Interviewer: A tyrosine, with its broad aromatic ring, stands out in a site made mostly of loops. The target is a putative DNA-binding protein from Bacteroidota, and the starting design is a 71-residue minibinder.

Target sequence: MKCTFELNSRGFIKQRESFDLEFKQTFHFGDSLAEYMRSIVGMANNKGGEIIFGIKDKPRELKGLQNEKFEDCDPNKINQFISQYFSHEVMWNMETHEIHGLKFGRLWVEEAPQKPIVCSKTYKNILREAAIYYR

Starting binder: MTQEENRAELSRQFFAAKAVYDRKAAAAGGDDEKLDALFAEFQREVERIGAEYNKKLNKTIAEERARGINQ

Folding the sequences together gives this model.
């Protein structure tokens, strides 16, 4: 999958969020990580998809990553979270892309080979046991 | 019922619901209001399927524990 942006005349992104595309300005651990996992599992239950980090909301603007949290994320932390909270492995990846001198994080997932992926454990008010997330 | 059987039934129900949704969505002719309503209906069915799976999972766990007590 290719990380590219279409810009309007003022430099804001034309692309909008959809069932297979989500934008975030910053990458955070904790509750935010659970929200990201909910999103990519929902996408995996459909056709796959991605979350792009480094995009400001309103207006949608190329800001880039402002720290190294995304780049330094331990992949085992993601695998352990998925293993703990979901019924099946998820074919995910994290990549960094440089566009117009700015760094962006791409967290993406392939379509799940075994469906549906079911949430196996409750996490606060973000994940609910037995839920099937579908985007 | 085993956990493997519970999971297989979950998968069958999910794909049956998805097949109904896909057929209806294809017949909607690009009508966004119809498509939104069909997707919402599919999501409700998926929620029901998950709840049923959860009940079966809990029943299977309880049965396995009861057998383990009777050593």

How is each replacement judged?

Designer: Every structure and outcome here is computed, and none has been measured in a lab. Each variant is compared with its parent, the best design up to that point.

Interviewer: In the binder's second helix, Asn54 rests against the target's Ala130. What does Asn54Val do?

Designer: It is predicted to bind about as well, so the parent stays. Valine touches target Glu129 as well as Ala130, while binder Arg7 loses its hydrogen bonds to target His88 and the Pro116 backbone. The gain and losses may offset each other.

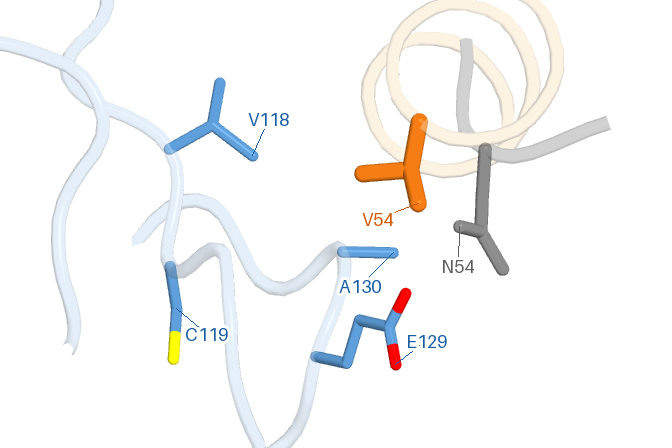
Asn54Val, with the old side chain in gray, the new one in orange, and target Val118, Cys119, Glu129 and Ala130 in blue. Dashes in these pictures mark polar contacts in a single prediction; the text counts only contacts that most of the models share.

Interviewer: Phe14, in the binder's first helix, lies against target Lys115, Pro116 and Tyr134. How does Phe14Leu fare?

Designer: This variant is predicted to bind worse and is set aside. It cannot be placed reliably on the target, so its contacts are unknown. Leucine may be unable to cover the surface that the flat ring spans.

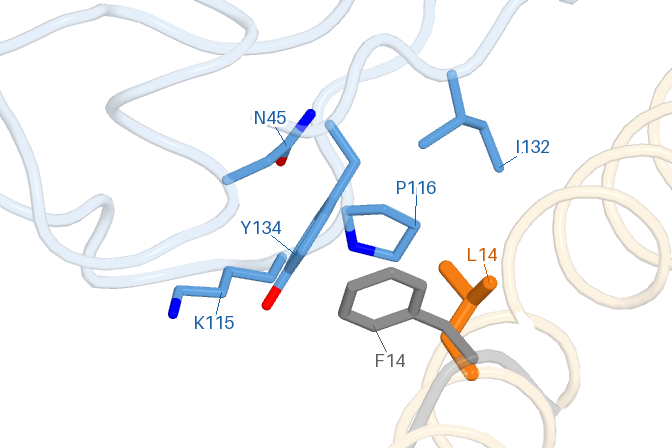
Phe14Leu laid onto the parent's pose, with target Asn45, Lys115, Pro116, Ile132 and Tyr134.

Interviewer: What about Leu10Phe together with Asn54Met? Leu10, in the first helix, meets target Pro116 and Val118, and Asn54 meets Ala130.

Designer: The pair is predicted to be harmful and is not kept. No dependable arrangement of the complex emerges, and this variant alone cannot tell us which replacement is responsible.

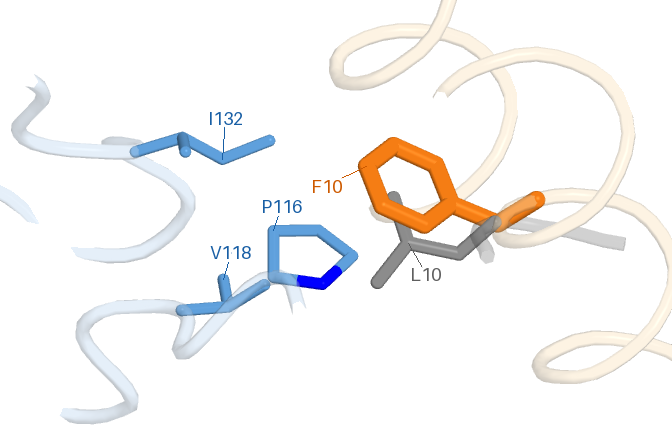
Leu10Phe laid onto the parent's pose, with target Pro116, Val118 and Ile132.

Interviewer: And Asn54Met alone, at that same spot against target Ala130?

Designer: It is predicted to bind far more tightly and becomes the parent. Methionine reaches target Val118, Ser120, Glu129 and Ala130, although binder Arg7 loses its hydrogen bond to the Pro116 backbone. A long, flexible, nonpolar side chain probably fits this loop surface better than short, polar asparagine. That also points to Leu10Phe as the problem in the pair, perhaps through crowding.

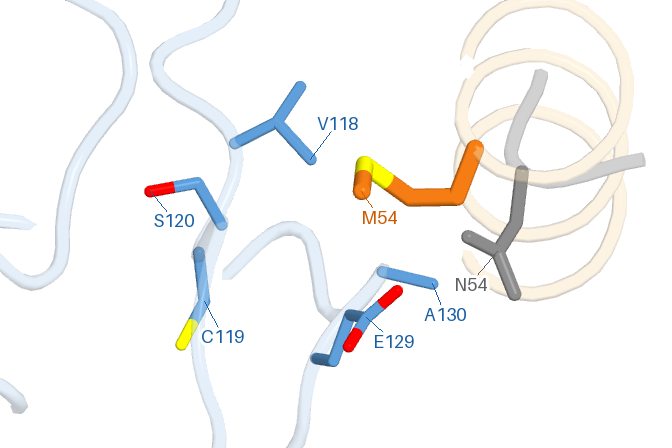
Asn54Met with target Val118, Cys119, Ser120, Glu129 and Ala130.

Interviewer: Binder Ser11, in the first helix, hydrogen-bonds to the backbone of target Lys115. Glu47, in the second, forms a salt bridge with target Arg128. What happens with Ser11Glu plus Glu47Leu?

Designer: The variant is predicted to bind more weakly, so neither is kept. Glu11 only grazes target Lys115 and Pro116, Leu47 only grazes Ala130 and Ala131, and binder Arg7 loses its hydrogen bond to His88. Giving up polar interactions for so little packing may explain it, though the two replacements are not separated here.

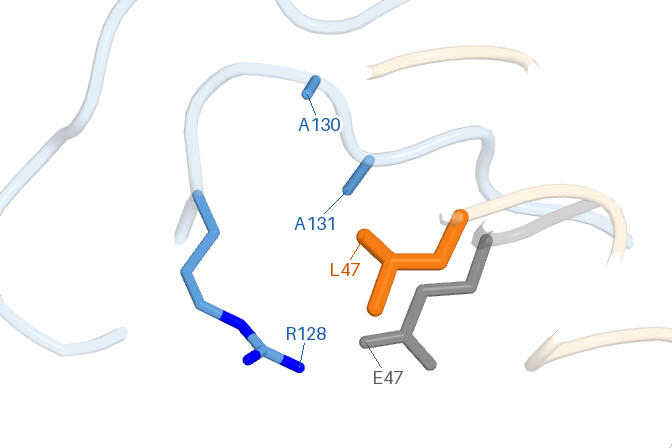
Glu47Leu with target Arg128, Ala130 and Ala131.

Interviewer: Phe42, in the binder's second helix, leans on target Tyr134. What comes of Phe42Leu?

Designer: That replacement is predicted to be harmful, and phenylalanine stays. Leucine still touches Tyr134, so the contacts alone do not explain the result. Possibly an aromatic ring meets the tyrosine more fully than a branched chain can.

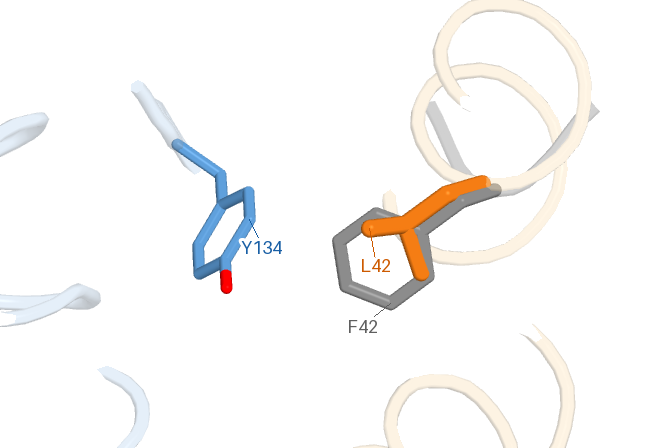
Phe42Leu beside target Tyr134.

Interviewer: In this parent, binder Phe14 contacts target Lys115, Pro116, Ile132 and Tyr134. What about Phe14Glu?

Designer: It is predicted to bind far worse and is dropped. Its placement on the target is uncertain. I infer that losing the ring and putting a charge against a largely nonpolar patch is costly, even with a lysine nearby.

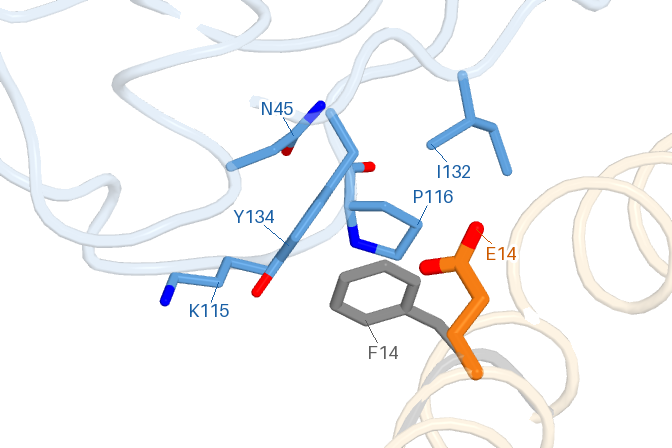
Phe14Glu laid onto the parent's pose, with target Asn45, Lys115, Pro116, Ile132 and Tyr134.

Interviewer: Gly50, in the binder's second helix, just brushes target Ala130 and Ile132. How does Gly50Val compare?

Designer: This one is predicted to bind far more weakly, so glycine remains. There is no trustworthy model of its contacts. Having no side chain, glycine may let the helix come close to the target, where a branched valine would get in the way.

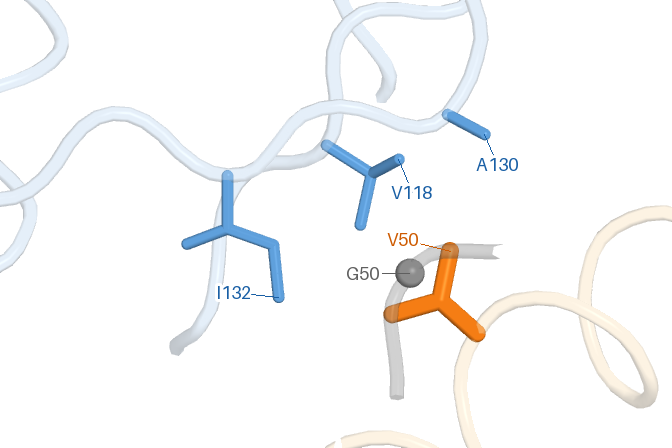
Gly50Val with target Val118, Ala130 and Ile132.

Interviewer: Back in the first helix, binder Phe15 sits against target Lys115. What does Phe15Tyr do?

Designer: It is predicted to be harmless but brings no gain, and the parent stands. Tyrosine keeps the Lys115 contact, and its added hydroxyl appears to contribute little.

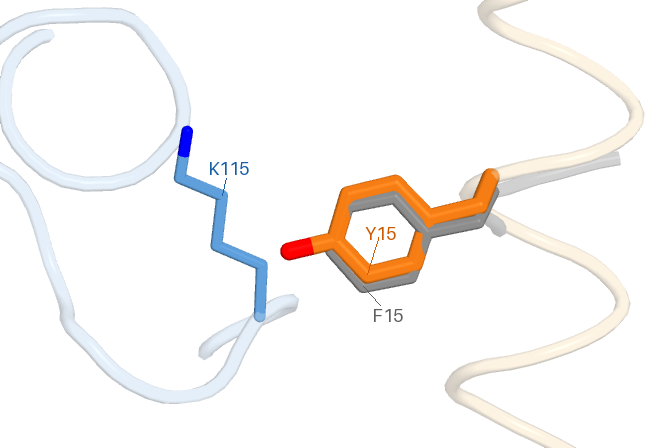
Phe15Tyr beside target Lys115.

Interviewer: And Phe15Asp, which exchanges that ring against Lys115 for a short acid?

Designer: Predicted binding is again about the same, and Phe15 stays. Aspartate makes no lasting contact with the target, and binder Arg7 no longer rests on target His88. The ring therefore seems dispensable here: a residue can touch the target without adding much.

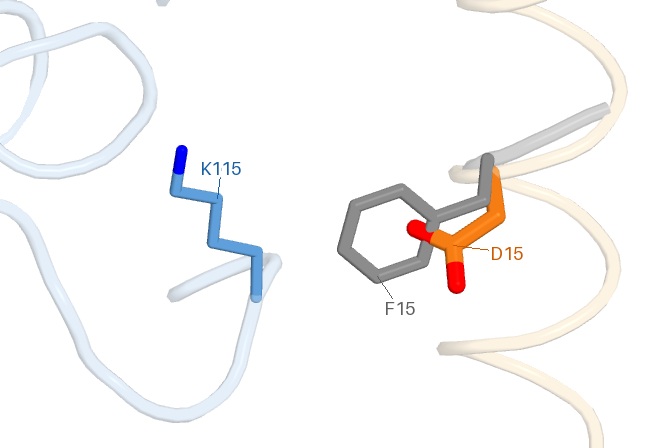
Phe15Asp with target Lys115.

Interviewer: Val46, in the binder's second helix, touches target Ile132. What is the outcome of Val46Leu?

Designer: The variant is predicted to bind far better and takes over as parent. Leucine keeps Ile132 and also reaches target Tyr134, so its extra carbon probably fills space beside these side chains. The gain comes even though binder Arg7 loses both its hydrogen bond and its packing with target His88.

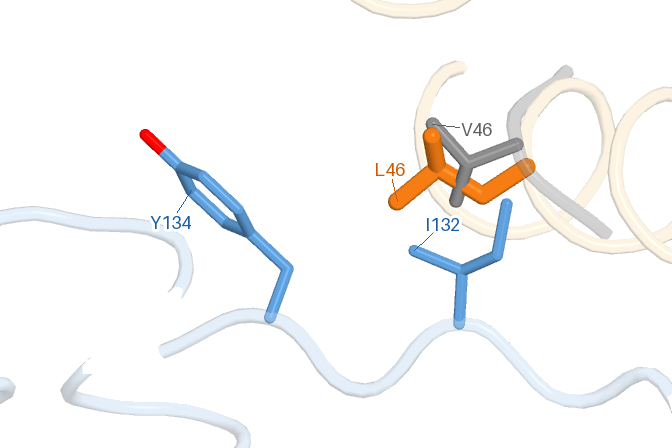
Val46Leu with target Ile132 and Tyr134.

Interviewer: Binder Phe14 still lies against target Lys115, Pro116, Ile132 and Tyr134. What about Phe14Met?

Designer: With methionine, the design is predicted to bind worse, so it is not kept. Contact with Pro116 and Tyr134 survives, but Lys115 and Ile132 drop away. Binder Ser11 also loses its hydrogen bond to the Lys115 backbone, while Arg7 gains one to the backbone of target Ser87. As with leucine, being nonpolar seems insufficient without the ring's shape.

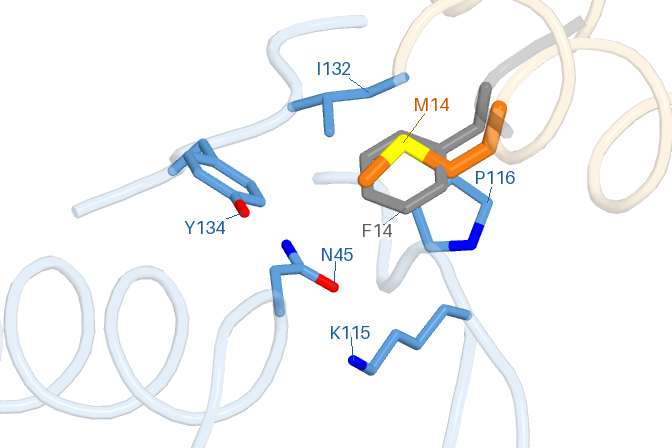
Phe14Met with target Asn45, Lys115, Pro116, Ile132 and Tyr134.

Interviewer: In the parent, first-helix Arg7 lightly touches target Ser87, and second-helix Ala51 lightly touches target Ala130. How do Arg7Ile and Ala51Ile do together?

Designer: They are predicted to be helpful as a pair, and both are carried forward. Ile7 has no consistent target contact, and Ile51 still only skims Ala130. The contacts do not explain the gain, and neither replacement can be credited alone.

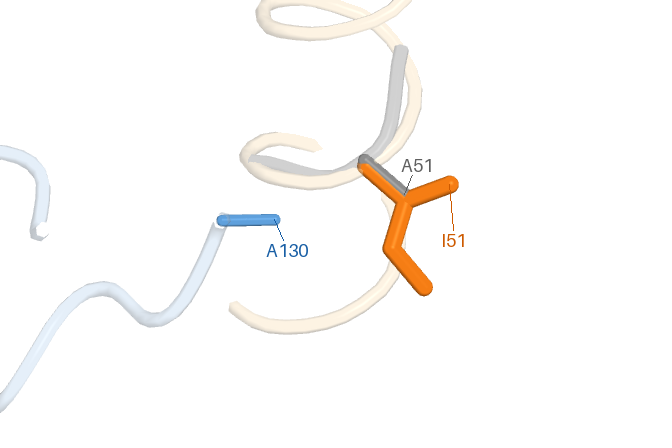
Ala51Ile beside target Ala130.

Interviewer: Gln43, in the binder's second helix, hydrogen-bonds to the backbone of target Tyr134. What follows from Gln43Met?

Designer: It is predicted to bind about equally well, so glutamine stays. Methionine gives up the bond and makes only faint contact with target Ile132 and Tyr134. The bond may be worth little, since water can also satisfy such polar groups.

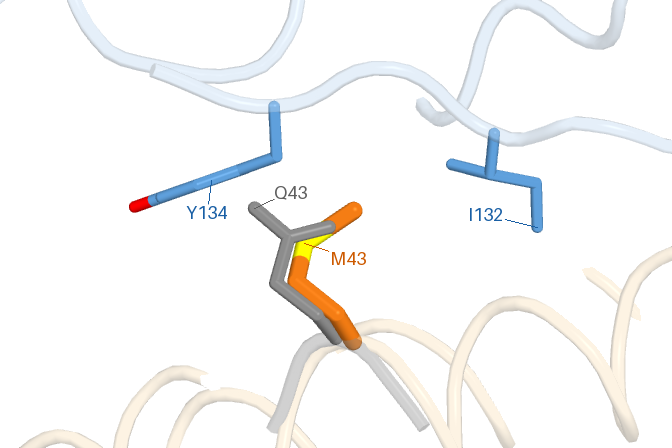
Gln43Met with target Ile132 and Tyr134.

Interviewer: And Ser11Ala, where the binder's serine bonds to the backbone of target Lys115?

Designer: That is predicted to be harmless, with no change of parent. Alanine lacks the hydroxyl and just brushes target Lys115 and Pro116, so this bond seems optional too. The earlier setback with Ser11Glu and Glu47Leu may thus owe more to the added glutamate or the lost salt bridge.

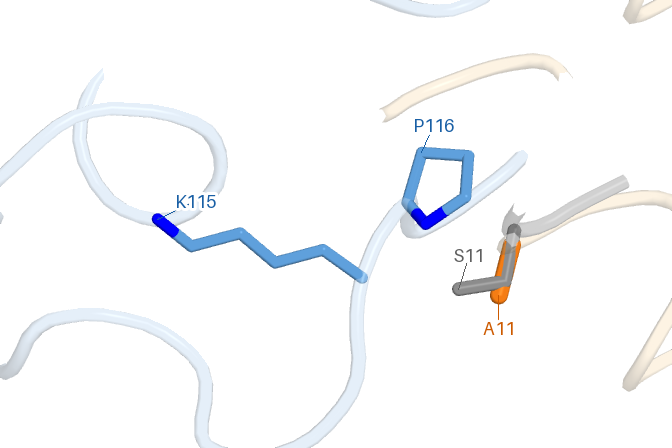
Ser11Ala with target Lys115 and Pro116.

Interviewer: What does Phe14Tyr do where the binder's ring meets target Lys115, Pro116, Ile132 and Tyr134?

Designer: Predicted binding hardly moves, and phenylalanine is retained. Tyrosine holds on to Lys115, Pro116 and Tyr134, loses Ile132, and hydrogen-bonds to the backbone of Asn45 in a target helix. Set beside leucine, methionine and glutamate, it suggests that the aromatic ring is what matters here.

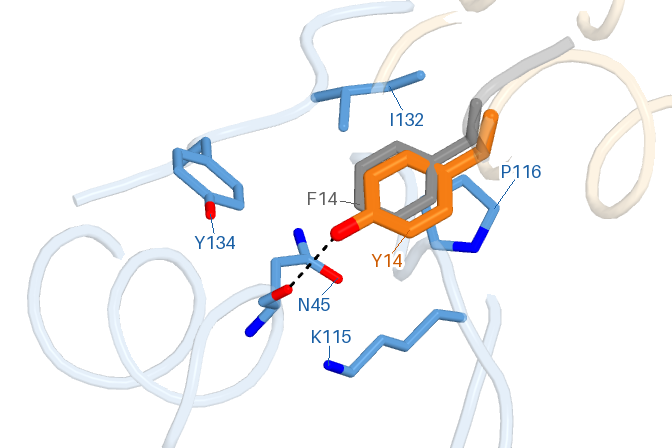
Phe14Tyr with target Asn45, Lys115, Pro116, Ile132 and Tyr134.

Interviewer: Lys18, in the binder's first helix, lies against target Tyr134. How about Lys18Leu?

Designer: It is predicted to be neutral and is not adopted. Leucine also touches Tyr134, probably supplying much the same nonpolar surface as lysine's carbon chain.

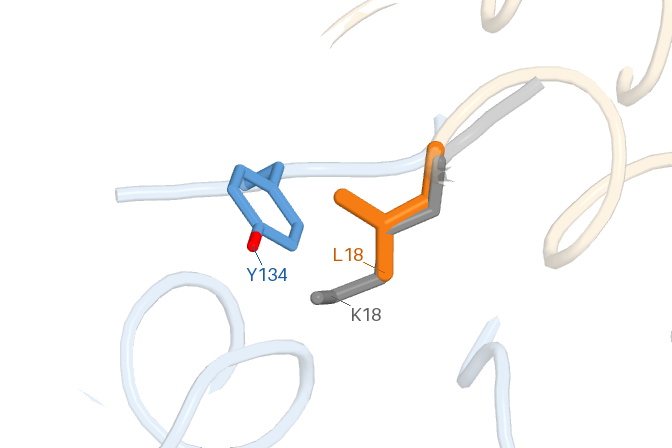
Lys18Leu beside target Tyr134.

Interviewer: Which design comes out best overall?

Designer: The one carrying Arg7Ile, Val46Leu, Ala51Ile and Asn54Met. It is predicted to bind far better than the starting design, and its interface is modelled with confidence.

Final binder: MTQEENIAELSRQFFAAKAVYDRKAAAAGGDDEKLDALFAEFQRELERIGIEYMKKLNKTIAEERARGINQ

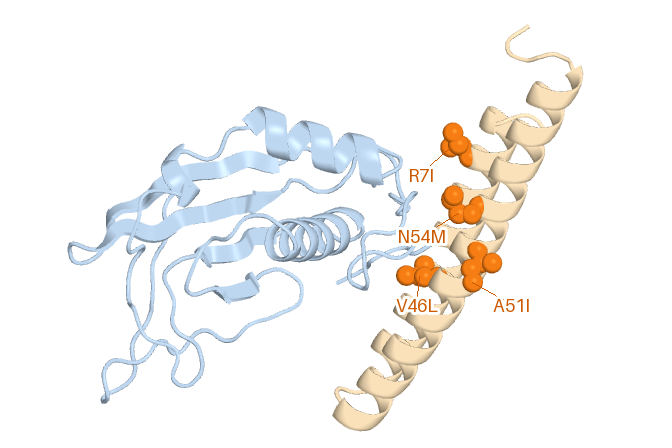
The whole final complex, with the target in pale blue, the binder in pale orange, and side chains that differ from the start as orange spheres.

Interviewer: So what does this target want from a binder?

Designer: The predictions favor closely fitted nonpolar side chains against the target's loops. The largest gains come from methionine at binder position 54, which in the final design meets target Ser120, Glu129 and Ala130, and leucine at 46, against Ile132 and Tyr134. They also favor an aromatic ring at 14, spanning target Lys115, Pro116 and Tyr134, and phenylalanine over leucine at 42. Leucine at 10 and glycine at 50 look worth keeping, apparently because room is limited, and the isoleucines at 7 and 51 are supported only as a pair.

Binder Phe39, Ile49 and Tyr53 touch target Tyr134, Ile132 and Val118 respectively, but no variant tests them. Binder positions 11, 15, 18 and 43 tolerate the single replacements tried, even where a hydrogen bond is lost. The predictions argue against combining glutamate at 11 with leucine at 47, against losing the ring at 14 or 42, and most strongly against glutamate at 14 or valine at 50.